The target is an HK97 gp10 family phage protein from Clostridium.

Target sequence: MLSFNDFKKKMMTKFSRVSGIIIEEMEEKSTMCIGEIQSRTPVKSGDLRRSMTHGKVEIVKFKTYKIRIGSALPYAQAVEEGHFQEVGRYVPAIGKKLVKSFVPGRHMIGDSIEIYQRELQKSIKDRIRDEVFK

Starting minibinder: MIKEMIKFVKELIKKLDKKLKPPKKLEKEIEKANKNNGGYDLFVSQRWAKKILLEFILESLEEEEEKE

The two are predicted to dock like this:
């Protein structure tokens, strides 16, 4: 017969396993997310595709695990979010240069993050279920 | 004895539920981090994961209580 104290001990052991599951799944899902990002990255941006990477799992405020996904290339933000380009043509009738046209972003990182945040939560829940009853 | 375990687990779940929503400050820090460096973060709350475990434990205890 399991005592109440033995129950609490076993529960605490199970809690210690949860952190390992979170770290493992975050690393795996970030790797899969990079593959998804690469599939959405413009073909002409081969260096951008190759620069996609993830950081290490970090513990931040409020007992939250975080892993960073993205690119260190200086133009990655503009491709992701969009940017203005100068067109440069002077228009004498209005006495000024045509202003920038907006180039819409590709959102390859943001869209992939939305998918993999959900997949990450699902896989952690599934592993907690499978590891608890093992 | 199983009823004591069930009550204990339910109280733990209730405590975690009160703390699961991040404060507004954390939400702003996450939003800022996502905008600043051309990258985004995946996030997992330890409290959420612990609650998931506790819910499975509770379900198991309630099933065992009903089998008697």
């Amino acid at each position: 017969m399991l005592s109440f104290n033995d129950f609490k001990k076993k529960m605490m052991t199970k809690f210690s396993r949860v952190s390992g599951i979170i770290i493992e799944e975050m690393e795996e899902k970030s790797t899969m997310c990079i593959g998804e990002i690469q599939s959405r990255t413009p073909v002409k941006s081969g260096d951008l595709r190759r620069s996609m990477t993830h950081g290490k799992v970090e513990i931040v405020k409020f007992k939250t695990y975080k892993i960073r996904i993205g690119s260190a290339l200086p133009y990655a933000q503009a491709v992701e979010e969009g940017h203005f380009q100068e067109v440069g043509r002077y228009v004498p009738a209005i006495g000024k240069k045509l202003v920038k046209s907006f180039v819409p972003g590709r959102h390859m990182i943001g869209d992939s993050i939305e998918i993999y945040q959900r997949e990450l939560q699902k896989s952690i829940k599934d592993r907690i279920r499978d590891e608890v009853f093992k | 004895m199983i009823k004591e375990m069930i009550k204990f687990v339910k109280e733990l779940i209730k405590k975690l539920d009160k703390k699961l929503k991040p404060p507004k400050k954390l939400e702003k820090e996450i939003e800022k981090a996502n905008k600043n460096n051309g990258g985004y973060d995946l996030f997992v709350s330890q409290r959420w994961a612990k609650k998931i475990l506790l819910e499975f434990i509770l379900e198991s205890l309630e099933e065992e209580e009903e089998k008697e």

Every structure here, and every verdict on whether a mutation helps, hurts or leaves binding alone, comes from computation rather than measurement.

The first candidate, M1S/Y40F/F43L, scores level with the starting design, which remains the running best. Serine gives up the binder's N-terminal contact with target S3 and F4. On the binder's strand, F40 loses touch with target E80 but keeps its backbone hydrogen bond to I69, while L43 reproduces the old ring's contacts. Neither the hydroxyl at 40 nor the ring at 43 seems essential.

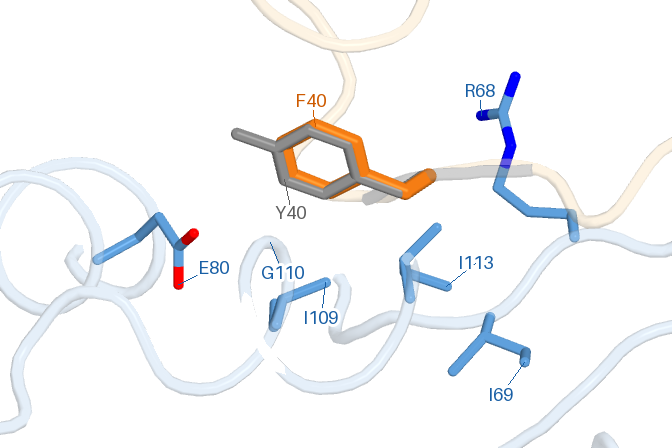
Y40F near target I69, E80 and I109, with the old side chain gray, the new one orange and target residues blue. Throughout, dashed lines are the polar contacts of just the one model drawn; some don't hold up in repeat predictions, and the text doesn't count them.

With E29Y/L42F/L61H, the modelled interface deteriorates. Binder L42 sits in a largely hydrophobic pocket that includes target I67, I69, I113 and Y116. Phenylalanine keeps those neighbors and reaches C33, but may crowd the site. Histidine at 61 also sets a more polar group against target F7, so the cause is uncertain.

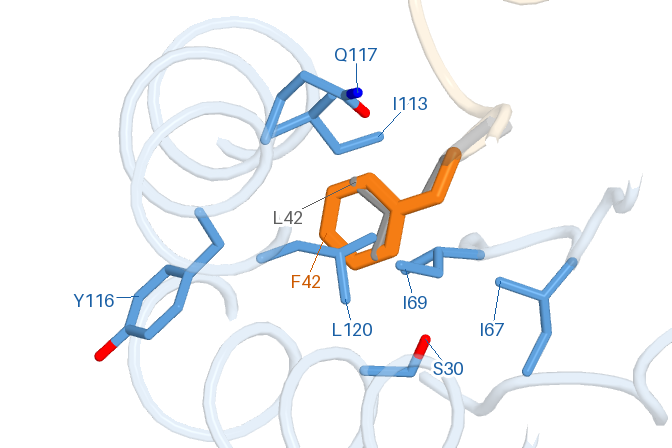
L42F among target I67, I69, I113 and Y116.

M1N/M5I/L26I makes no real difference and is set aside. In the binder's first helix, isoleucine takes over the contacts of M5 with target F4 and F7. N1 lets go of the target and I26 only grazes target F62, suggesting that both sites are peripheral.

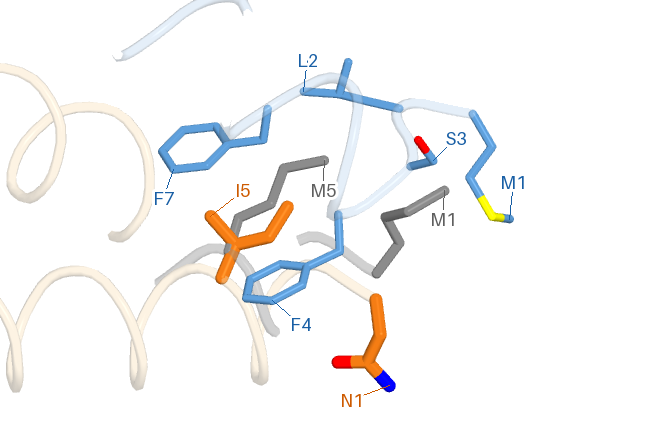
M5I and M1N beside target S3, F4 and F7.

M5Y/L42V/Q46Y ties with the running best and is not kept. The smaller V42 reaches less of its pocket, though it retains the backbone pairing with target I67. Both new tyrosines hydrogen-bond to the target's backbone, Y5 at L2 and F4, and Y46 at F15. Gains and losses may cancel.

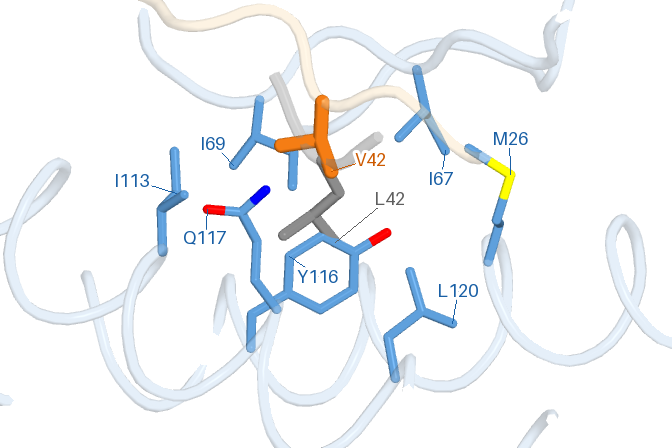
L42V with target I67, I113 and Y116.

M1S/E4R/Y40N leaves the modelled interface about as good as before, so the starting design stays. Asparagine at 40 sheds the ring's contacts with target E80, G110 and I113 but keeps the backbone bond to I69. The binder's new R4 settles against target F4, perhaps compensating.

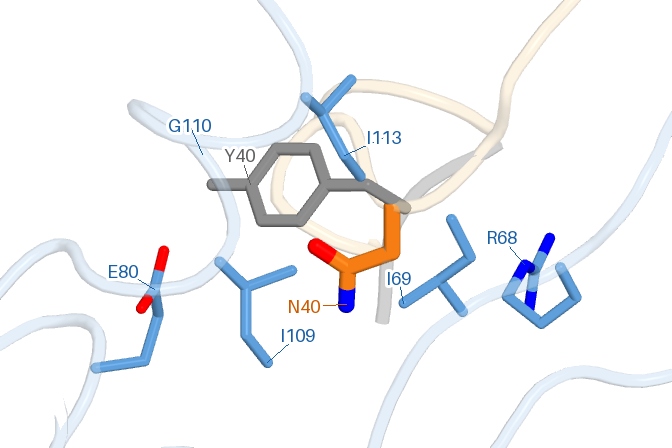
Y40N near target I69, E80, I109 and I113.

V9K/L53Y/L61I scores below the running best. Lysine at 9 loses valine's hydrophobic contact with target F7, which I61 still touches. In the binder's third helix, Y53 adds target V18 to leucine's contacts, but brings a hydroxyl into the greasy patch around F15, I128 and V132. Either polar addition could be costly.

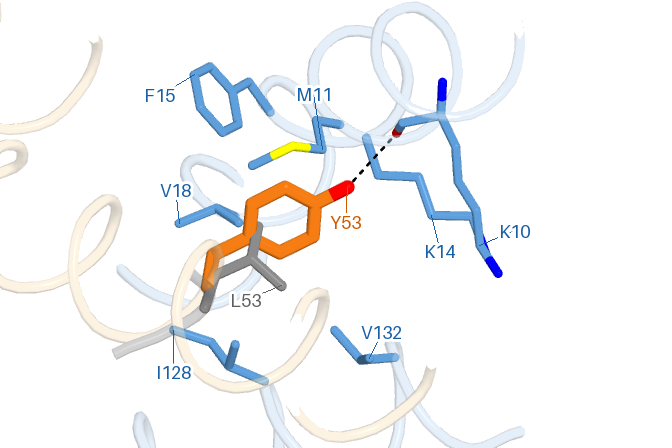
L53Y among target F15, V18, I128 and V132.

M5K/A33K/Y40F comes out even and is not adopted. K33 loses the backbone hydrogen bond that alanine made to target R68, and F40 again preserves the strand pairing. K5 lies against target F4 and F7 as methionine did, a reminder that lysine's long hydrocarbon stem can serve as a nonpolar surface.

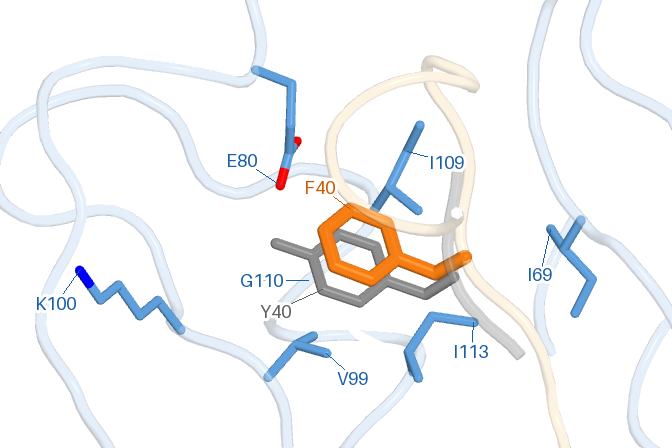
Y40F with target I69, I109 and I113.

For F8L/L26Y/E29W, the result is essentially unchanged, and the running best stands. Leucine at 8 covers the same target residues as phenylalanine: F4, K8 and M11. In the binder's second helix, Y26 trades target F62 for a hydrogen bond to T64, and W29 meets target V60, with no net benefit.

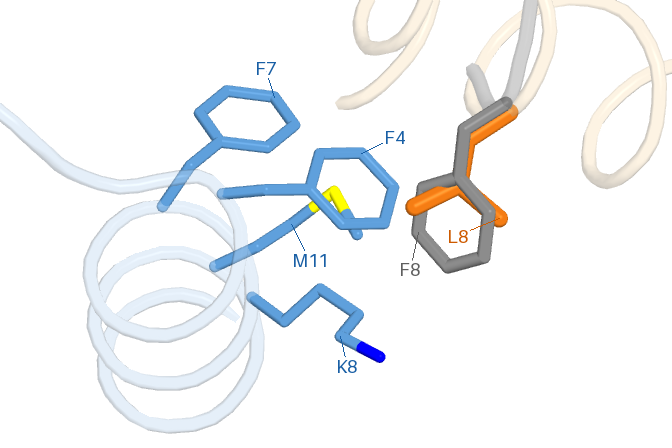
F8L beside target F4, K8 and M11.

E4R/L26I/E29D scores neither above nor below the starting design and is dropped. R4 again rests on target F4, while I26 and D29 make no lasting contact. The binder's second helix appears to contribute little through these positions.

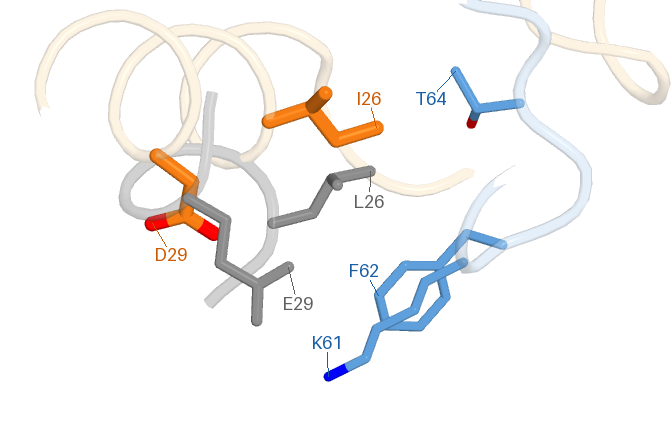
L26I and E29D near target K61, F62 and T64.

With M5K/R47Y/L53F, the modelled interface improves, and this candidate becomes the running best. F53 keeps leucine's contacts and extends to target M11, plausibly filling the hydrophobic patch without tyrosine's hydroxyl. Y47 gives up arginine's hydrogen bond to the backbone of target F62, but removes a positive charge beside K63. K5 bonds to the backbone of target L2. Because the mutations arrive together, none can claim the gain alone.

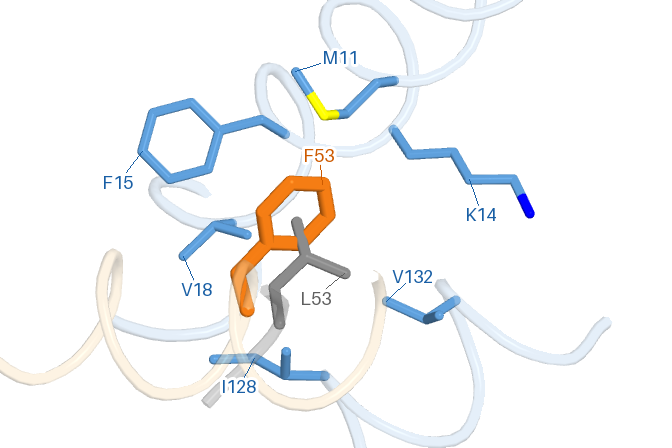
L53F among target M11, F15, I128 and V132.

Built on that design, Y47A/F53S/E63Q scores below it. Small, polar S53 touches target F15 and F133 but abandons M11, K14, I128 and V132, and A47 no longer reaches target K63. Emptying the hydrophobic patch is the likeliest explanation.

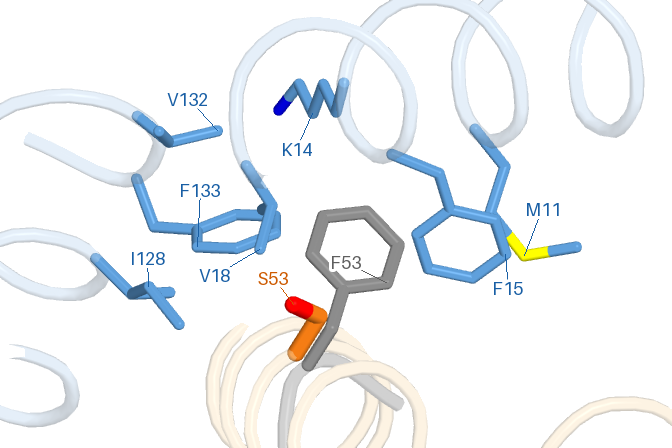
F53S with target M11, F15, V132 and F133.

The modelled interface also deteriorates under F8N/Y40E/E63D. E40 keeps its backbone pairing but loses tyrosine's hydrogen bond to target E81 and puts a negative charge near E80. Since neutral replacements were tolerated at 40, repulsion is a reasonable suspect. N8 may contribute too, losing target K8 and offering F4 a polar partner.

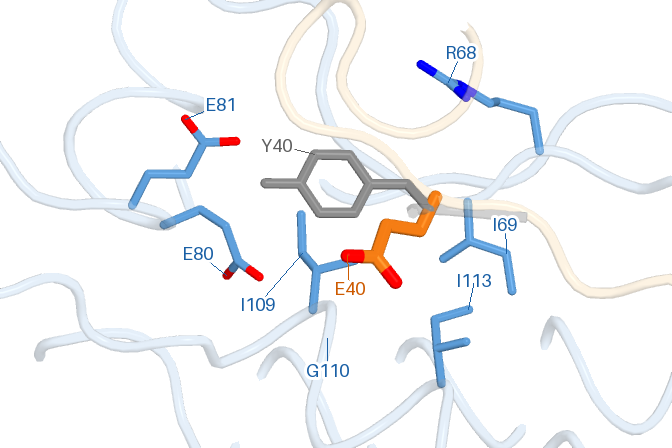
Y40E near target I69, E80 and E81.

F8W/F53L/F56M matches the running best without replacing it. L53 withdraws from target M11, and M56 loses the old ring's contacts with target K125, I128 and V132. Meanwhile, the larger W8 spreads onto target F7, M11 and M12, so bulk added on one binder helix may offset bulk removed from another.

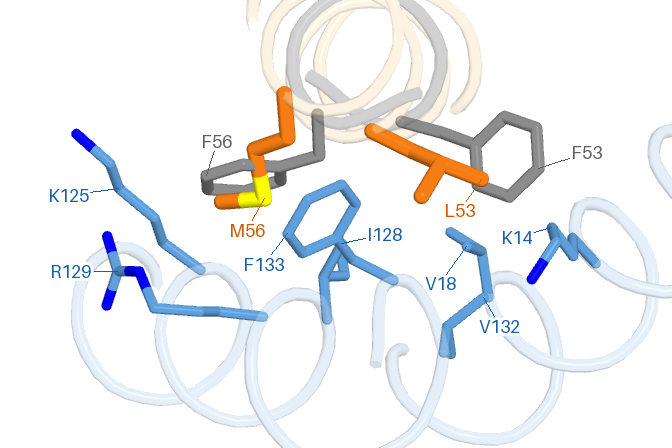
F53L and F56M beside target I128, R129, V132 and F133.

D41N/F43H/Q46E scores above the running best and takes its place. E46 keeps its backbone pairing with target K63, adds a salt bridge to that lysine and hydrogen-bonds to Y65. N41 forfeits a salt bridge with target R68, and H43 stays against target K66 but leaves T64. The new charge pair is an appealing explanation, although no candidate isolates it.

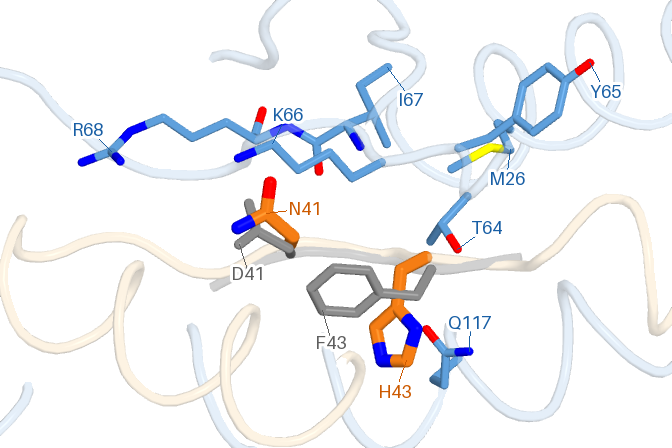
F43H and D41N along target T64, K66 and R68.

When E4V/K5Y/K50L is added to this design, the modelled interface deteriorates. V4 loses contact with target F4, and L50 keeps target F15 but not V18. Y5 makes the same contacts as lysine, so the shorter reach at 4 and 50 may be responsible. Greater hydrophobicity alone is no guarantee of a better fit.

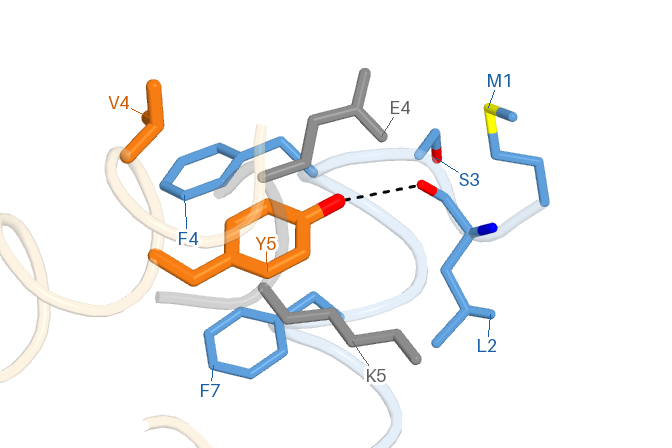
K5Y and E4V near target L2, F4 and F7.

W48L/S60L/L61V falls below the running best. Tryptophan at 48 lies across target Q121 and I124, whereas leucine finds no stable partner. L60 gains target V132 and V61 still meets target F7, which points toward the missing tryptophan, though shortening residue 61 could also matter.

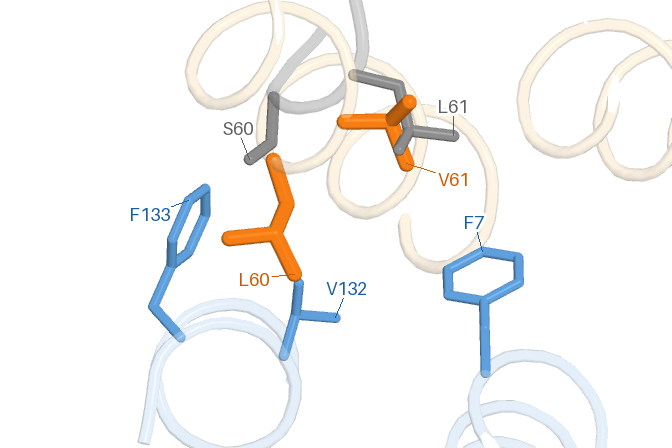
S60L and L61V beside target F7, V132 and F133.

L42I/V44I/E68N scores on a par with the running best and is not carried forward. I42 exchanges some pocket neighbors for target C33 and L120, and I44 adds target L120 and Q121. Both keep their backbone pairing, as suits a good strand-forming residue, while N68 stays clear of the target.

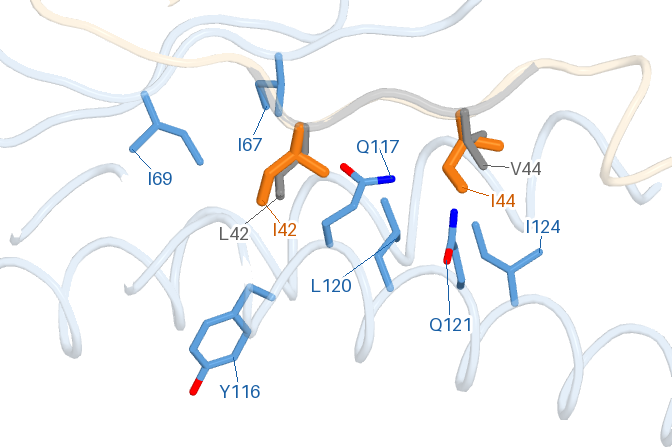
L42I and V44I among target I69, Y116, L120 and I124.

The best design overall carries M5K/D41N/F43H/Q46E/R47Y/L53F. It scores above the start, and its interface is predicted with confidence.

Final sequence: MIKEKIKFVKELIKKLDKKLKPPKKLEKEIEKANKNNGGYNLHVSEYWAKKIFLEFILESLEEEEEKE

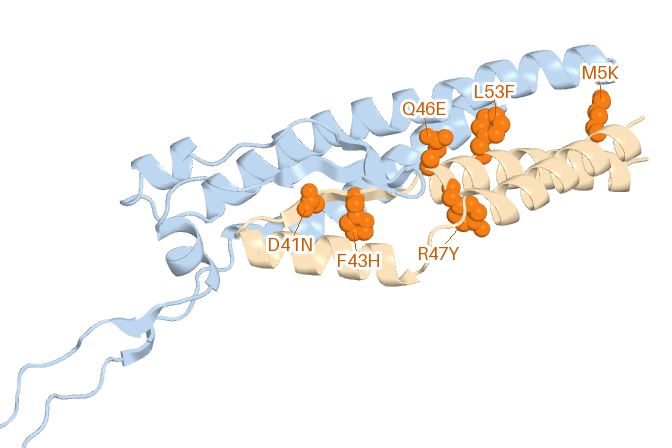
The final complex, with the target pale blue, the binder pale orange and side chains that differ from the start as orange spheres.

The predictions favor a binder whose backbone at 40, 42, 44 and 46 pairs with target I69, I67, Y65 and K63. Along that stretch, they favor an uncharged residue at 40 and branched aliphatic side chains at 42 and 44. Near target K63, the best design has glutamate at 46 and a neutral residue at 47.

They also favor broad hydrophobic cover of the target's helices: phenylalanine or leucine at binder position 53 against target F15, I128 and V132, supported by tryptophan at 48, a sizable nonpolar residue at 56, and nonpolar residues at 8, 9, 57 and 61 around target F4, F7 and M11. Binder positions 1, 5 and 26 are more forgiving.

The warnings are tentative, since every mutation came with others. In the binder, the predictions argue against negative charge at 40, a ring at 42, polar groups at 8, 9 or 53, and shrinking W48. Replacing L61 also deserves caution, as every candidate that does so scores below its running best.